Side-chain changes in a nanobody against oxidation resistance protein 1

The target is oxidation resistance protein 1 from Basidiobolus meristosporus CBS 931.73.

Target sequence: MKLRTRIPRARRLEPSWKLLYSLDQHGASIHTMYENSRDHQGPVVLAIKDSGSVIFGAYLTEPFQPHPGFYGNGESFLWKLANPDDVEPEIKVYPRSGENEYYMLSDLSFIAVGSSNGKFGLWLDSQFEEGVTSRCSTFDNEPLTTPKFSCVELEVWGISN

Starting nanobody, numbered sequentially rather than by an antibody scheme: EVQLVESGGGLVQAGGFLRLSCELRGSISSTSYLAWFRQAPGKEREFVAGMLGVTFYSEFVKGRFTISRDNAKSTVYLQMSSLKPEDTAIYFCARGDRPFDLNDPSDYDYWGRGTQVTVSS

In silico complex, binder last:
Amino acid sequence: MKLRTRIPRARRLEPSWKLLYSLDQHGASIHTMYENSRDHQGPVVLAIKDSGSVIFGAYLTEPFQPHPGFYGNGESFLWKLANPDDVEPEIKVYPRSGENEYYMLSDLSFIAVGSSNGKFGLWLDSQFEEGVTSRCSTFDNEPLTTPKFSCVELEVWGISN
Amino acid sequence: EVQLVESGGGLVQAGGFLRLSCELRGSISSTSYLAWFRQAPGKEREFVAGMLGVTFYSEFVKGRFTISRDNAKSTVYLQMSSLKPEDTAIYFCARGDRPFDLNDPSDYDYWGRGTQVTVSS
Repeated sequence: MKLRTRIPRARRLEPSWKLLYSLDQHGASIHTMYENSRDHQGPVVLAIKDSGSVIFGAYLTEPFQPHPGFYGNGESFLWKLANPDDVEPEIKVYPRSGENEYYMLSDLSFIAVGSSNGKFGLWLDSQFEEGVTSRCSTFDNEPLTTPKFSCVELEVWGISN
Repeated sequence: EVQLVESGGGLVQAGGFLRLSCELRGSISSTSYLAWFRQAPGKEREFVAGMLGVTFYSEFVKGRFTISRDNAKSTVYLQMSSLKPEDTAIYFCARGDRPFDLNDPSDYDYWGRGTQVTVSS
């Protein structure tokens, strides 16, 4: 619940938000996240808080599912909260750059968003314990937090249009 | 416990082809990503090709080399074609558990001993 209130207001003015998966509520399992997301049709928001209290994530046009290659589309973006201690923190958004189409990649062992030159914009292991973030050509993003990070809160929200 | 054993190296003429194999041995709780690196005399190891759900290639080998895996045989392959003298190197198989930078050898926890590939003109 807390991470949702930090997401860009434009998305909160649109249709309803449904919590599909929460690390706190459903336990640390990529399988549970896939099961909980399976029937959702429409965009999802991935929201993460790391051990340094940095809040960041992705807007994706479909849920994560095991898939044999990259998927998703160019309406996806990475985001992070700037100045998270402020009363109204700013959201920095990294939309597609147009350099490649590597939006989503996921299987039974990880999820990832954005990729180039052997690096991922955002990557998380199957227990959502450890992650990495780097610059990548997909979104021309900065690392969203420290390049290697520990995940302490994670939520996946389904957006109904 | 974990061992990577390369084979398939040798001497080949320029324009030729070669297939390297890497057998994955030992108890491996999960494999996040697999890669081939190469090292020419006096040079640092450099990334050649890797796989993590999908395949990645260095610019020097893209379109000429193909990485693949046979899970039933616990084996990773590097199919090399259109070989050039500058491809001459010791080729190493590597495995890592967390993909920070697939091009960086320090991200890989397990290494084979390497197999020599020599390409004559």

Every structure and every shift in binding described here is a prediction, not a measurement.

The first mutant carries D101M in CDR3, and the predicted result is a large setback. In the parent, which for now is the starting nanobody, Asp101 lies against the target's Lys119 and forms a salt bridge with it. With methionine there, the nanobody has no reliable modelled position on the target. Methionine could offer a greasy surface to the lysine's carbon chain, but it cannot balance the positive charge at its tip, so the missing carboxylate is a likely cause. Asp101 stays.

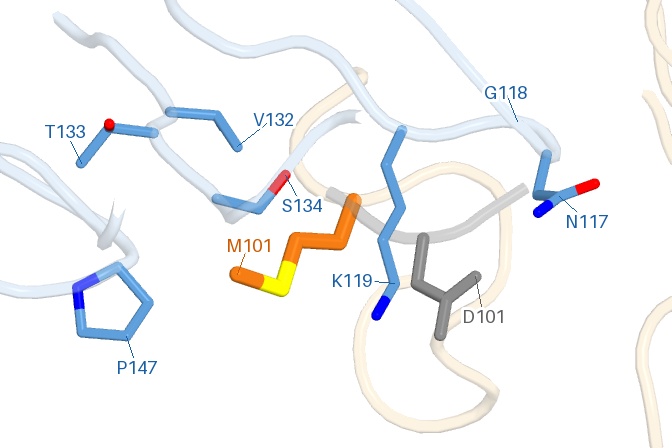
The D101M change near target residues Lys119, Gly118 and Val132, with the old side chain in gray, the new one in orange and the target's residues in blue. Only one of the repeated predictions is pictured each time, with dashes for its possible hydrogen bonds; some don't hold up in repeat predictions, and the text doesn't count them.

The N103S mutant, also changed in CDR3, shows a steep loss of predicted affinity. The parent's Asn103 makes a hydrogen bond to the backbone of the target's Asn117, which sits in a loop with Gly118 and Lys119. The serine version yields no dependable binding arrangement. Serine can form hydrogen bonds too, but it is shorter than asparagine and may simply fail to reach the loop. The parent is unchanged.

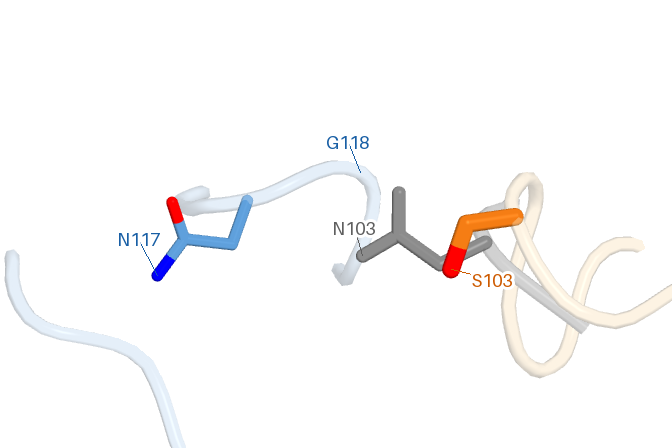
The N103S change beside target residues Asn117 and Gly118.

The predicted affinity conferred by N103Y exceeds that of the parent. Tyrosine gives up the hydrogen bond to the target backbone and instead rests against both Asn117 and Gly118. Elsewhere, the nanobody's Thr31 comes into contact with the target's Asp125. Glycine has no side chain, so it leaves the neighbouring backbone open to a broad, flat ring, and covering that surface is plausibly worth more than the bond it replaces. This mutant becomes the parent.

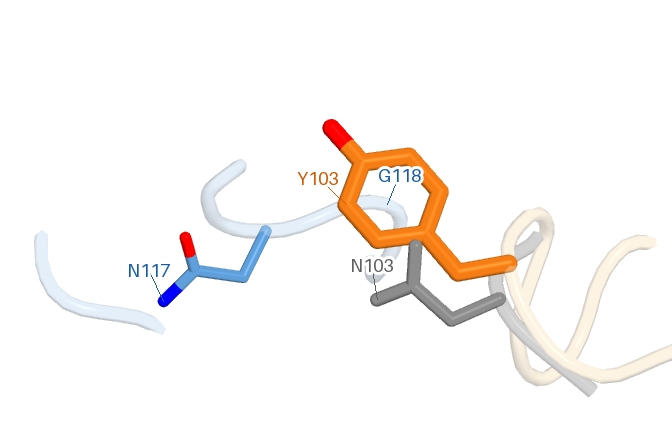
The N103Y change beside target residues Asn117 and Gly118.

Grafting Y103T onto the new parent greatly loosens its modelled grip on the target. The tyrosine's contacts with the target's Asn117 and Gly118 give way to a complex that cannot be placed with any certainty. Threonine keeps a hydroxyl group but holds it close to the nanobody's own backbone. As with serine, the result suggests that a hydroxyl is of little use here without the length and surface to meet the target. Tyr103 is retained.

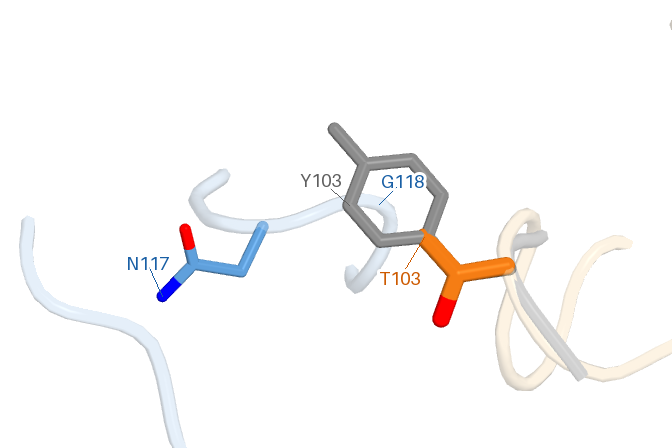
The Y103T change with the target's Asn117 and Gly118.

For L52W, in CDR2, the prediction is a major setback. The parent's Leu52 nestles against Phe110 and Phe120, aromatic residues on the target's strands, whereas the tryptophan mutant has no trustworthy docked structure. Both side chains are hydrophobic, so the trouble is more likely size and shape. A rigid double ring may not fit where the smaller, branched leucine does. Leucine remains in place.

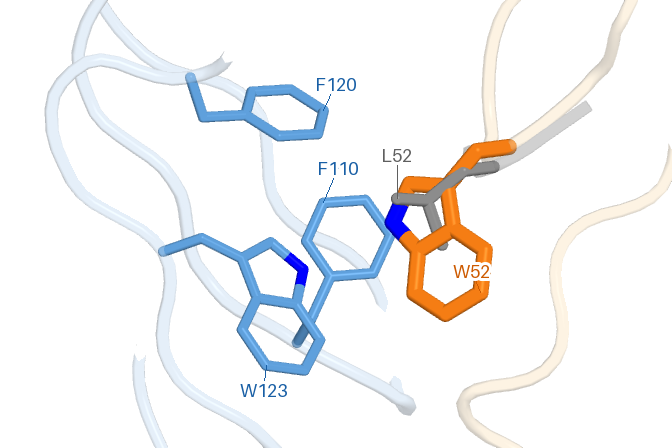
The L52W change near target residues Phe110, Phe120 and Trp123.

The F100W mutant, back in CDR3, gives a large loss of computed affinity. Phe100 in the parent leans on the target's Pro147 and Lys148. Tryptophan keeps Lys148 but trades Pro147 for Val132. Other contacts go as well: the nanobody's Arg98 no longer lies against the target's Val132 and Lys148, and its Thr31 leaves the target's Asp125. The larger ring seems to give up a favorable fit against proline while crowding a neighbour, so the cost may spread beyond the changed position. Phe100 is kept.

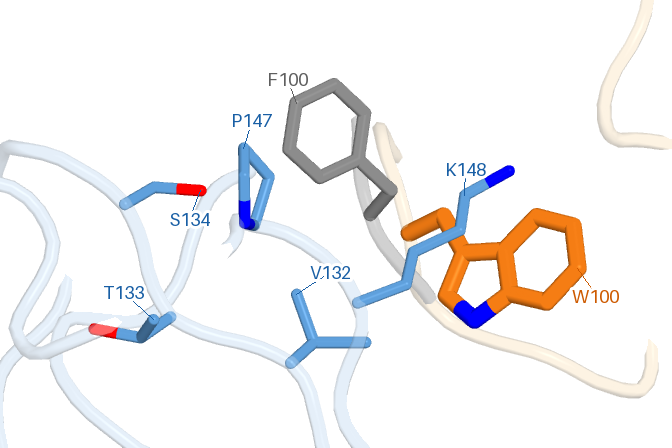
The F100W change among target residues Val132, Pro147 and Lys148.

The affinity expected from F56L trails that of the parent by a wide margin. Phe56, in CDR2, only grazes the target's Ser115 and Phe120, and leucine makes no lasting contact with the target at all. The contact between the nanobody's Thr31 and the target's Asp125 also disappears. Such light contacts do not readily explain so large a drop. The ring might help to support the shape of CDR2, but that is conjecture. The parent keeps Phe56.

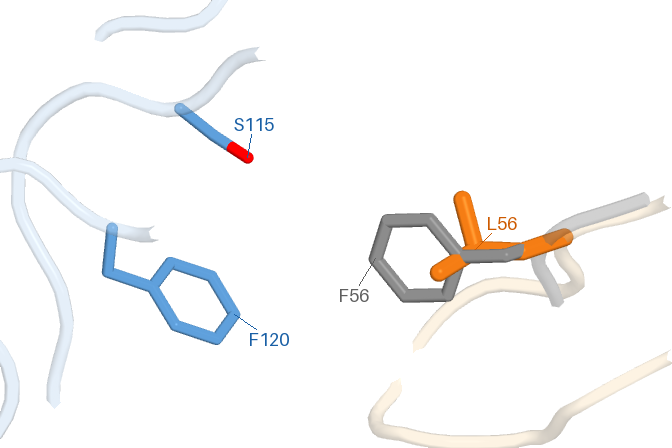
The F56L change near target residues Ser115 and Phe120.

Introducing R98I into CDR3 improves the parent's predicted grip on the target. Arg98 is heavily engaged: it lies along the target's Trp123, Glu130, Val132 and Lys148, forms a salt bridge with Glu130, and donates a hydrogen bond to the backbone of Phe149. Isoleucine merely rests against Glu130.

The contacts alone do not account for this gain. One possibility is that arginine pays heavily for its interactions, because it must shed water, immobilize a long chain and bring a positive charge near the target's Lys148. A compact, branched isoleucine would avoid much of that cost. Ile98 is carried forward, and the parent now holds N103Y and R98I.

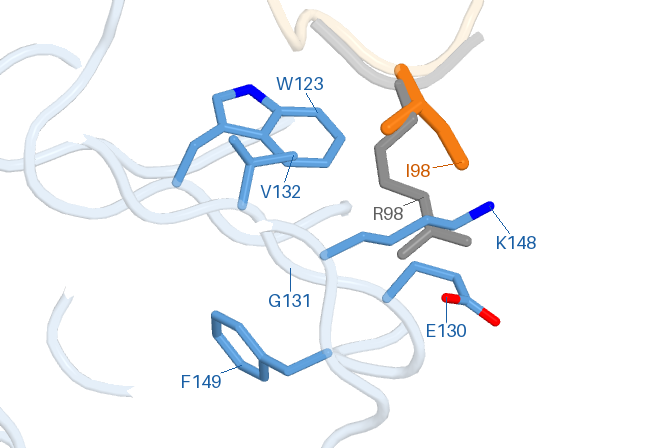
The R98I change among target residues Trp123, Glu130, Val132, Lys148 and Phe149.

In the prediction, Y103K amounts to a setback. Where tyrosine covers the target's Asn117 and Gly118, lysine touches Asn117 and hydrogen-bonds to it but leaves Gly118 uncovered. The nanobody's Thr31 also picks up a contact with the target's Ser109. The drop is milder than with threonine in the earlier parent, which fits the idea that a long side chain can at least reach the loop. A thin, flexible chain nevertheless appears to be a poor substitute for a ring, even with a hydrogen bond added. Tyrosine stays.

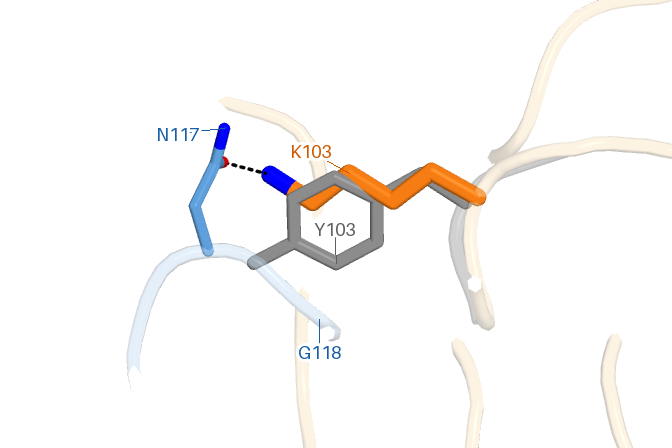
The Y103K change next to the target's Asn117 and Gly118.

The Y103D mutant suffers a sharp loss of predicted affinity. The ring that lies over the target's Asn117 and Gly118 is gone, and no convincing bound arrangement emerges. Aspartate is about the size of the original asparagine, but its charged side chain cannot donate a hydrogen bond as an amide can. It probably supplies neither that interaction nor the broad surface of tyrosine, and it is costly to pull out of water. The change is dropped.

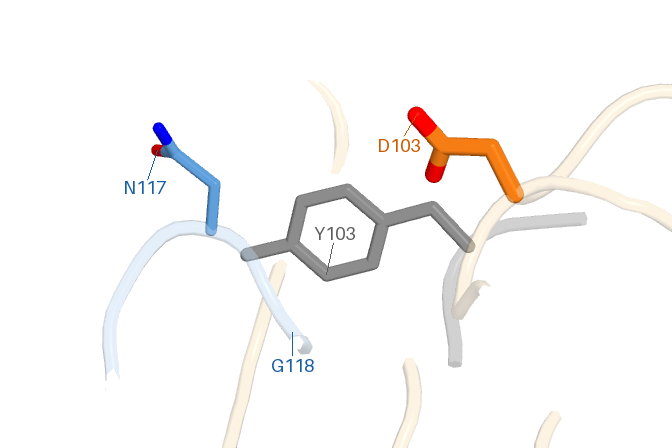
The Y103D change next to the target's Asn117 and Gly118.

The modelled affinity conferred by L102P, in CDR3, falls far short of the parent's. Leu102 sits against the target's Gly118, and the two residues share a hydrogen bond between their backbones. Proline touches Gly118 and Lys119, but that bond is lost and the nanobody shifts on the target. Its Val54 leaves the target's Gly69 and Leu105 and meets the target's Tyr102, while its Ile98 leaves Glu130. The nanobody's Thr31 now reaches the target's Phe110, and its Phe56 reaches Gly118.

Proline has no backbone amide hydrogen and restricts how the chain can bend. Either property could break a backbone pairing that appears to help hold the nanobody in register, and the new contacts evidently do not compensate. The parent retains Leu102.

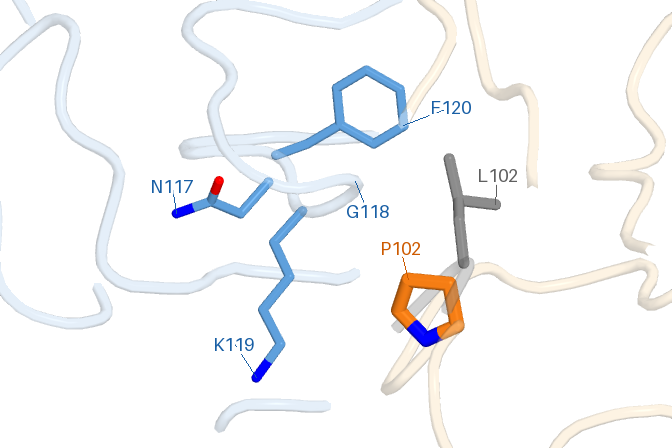
The L102P change near target residues Gly118, Lys119 and Phe120.

Placing P99Y in the parent's CDR3 severely weakens its predicted hold on the target. Pro99 tucks against the target's Phe120 and Trp123, while the tyrosine mutant finds no credible binding position. Proline's compact ring pairs well with aromatic faces, and it also stiffens the loop that carries it. Tyrosine may be too bulky for the space, may release that constraint, or both. Pro99 is preserved.

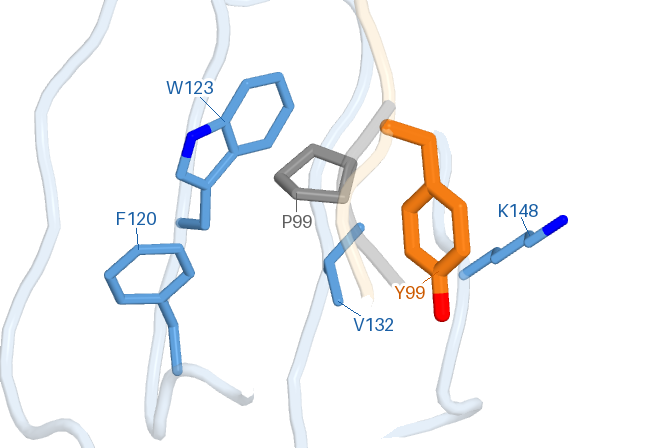
The P99Y change near target residues Phe120 and Trp123.

For S32R, in CDR1, the computed verdict is a neutral change. Ser32 brushes the target's Asp107, Ser109 and Phe110, and arginine makes equally faint contact with Ser109, Trp123 and Asp125. Although acidic target residues are nearby, no salt bridge appears. The position probably lies at the rim of the interface, where a long side chain can be accommodated without contributing much. The parent keeps its serine.

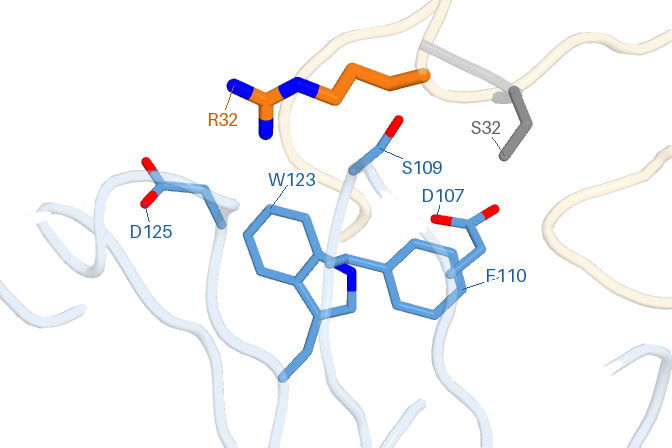
The S32R change near target residues Asp107, Ser109, Phe110, Trp123 and Asp125.

The Y103A mutant shows a heavy loss of expected affinity. Tyrosine lies across the target's Asn117 and Gly118, whereas alanine has no persistent contact with the target. Cutting a side chain back to a methyl group is a fairly direct test of what it contributes, since it adds neither charge nor bulk. The result supports the inference that the ring's coverage of this loop matters. Tyr103 remains.

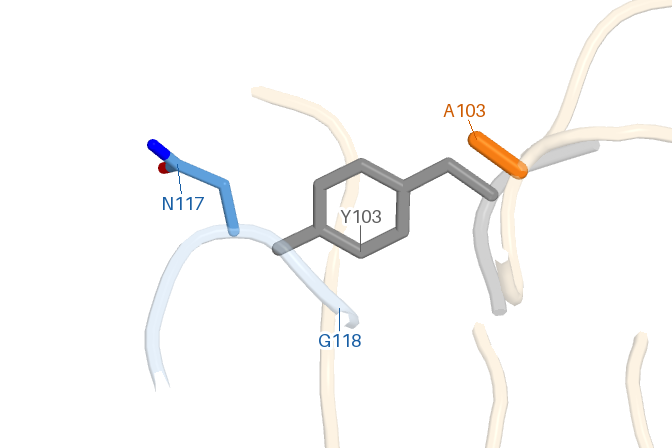
The Y103A change with target residues Asn117 and Gly118.

The predicted affinity conferred by L102Q surpasses that of the parent. Like leucine, glutamine lies against the target's Gly118 and keeps the backbone-to-backbone hydrogen bond with it. Its side chain then adds a hydrogen bond to the backbone of that same glycine. Exposed backbone offers polar groups that leucine cannot satisfy, so an amide probably suits it better. Proline disrupts the pairing at this position, whereas glutamine seems to reinforce it. This change is carried forward.

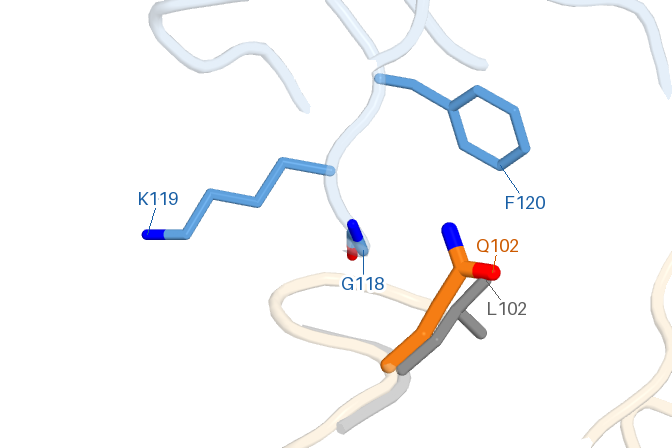
The L102Q change near target residues Gly118, Lys119 and Phe120.

The best design overall combines R98I, L102Q and N103Y, all in CDR3. It is predicted to bind far better than the starting nanobody, and its interface is modelled with confidence.

Final sequence: EVQLVESGGGLVQAGGFLRLSCELRGSISSTSYLAWFRQAPGKEREFVAGMLGVTFYSEFVKGRFTISRDNAKSTVYLQMSSLKPEDTAIYFCARGDIPFDQYDPSDYDYWGRGTQVTVSS

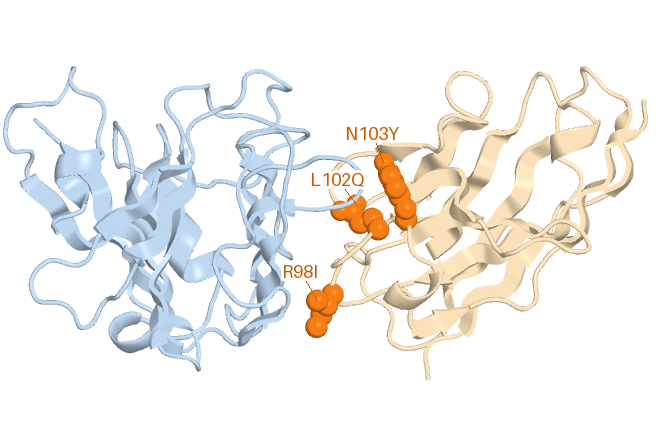
The whole final complex, with the target in pale blue, the nanobody in pale orange and the side chains that differ from the start as orange spheres.

The predictions favor a binder whose CDR3 closely follows the target's loop from Asn117 to Lys119. That means aspartate at nanobody position 101 beside Lys119, an amide side chain with an intact backbone pairing at 102 against Gly118, and a broad aromatic ring at 103 over Asn117 and Gly118. They also favor hydrophobic side chains of well-matched size: Leu52 against the target's Phe110 and Phe120, Pro99 against Phe120 and Trp123, Phe100 against Pro147 and Lys148, and isoleucine rather than arginine at 98 beside Glu130. The nanobody's Val54 meets the target's Gly69, Phe70 and Leu105, though no alternative is tested there, and its Phe56 is worth keeping despite its slight contact.

The changes the predictions disfavor are larger rings at 52, 99 and 100, leucine at 56, an uncharged methionine at 101, proline at 102, and short or charged side chains at 103. On this target they reward a close fit and well-placed bonds to the backbone over added bulk or a longer list of contacts.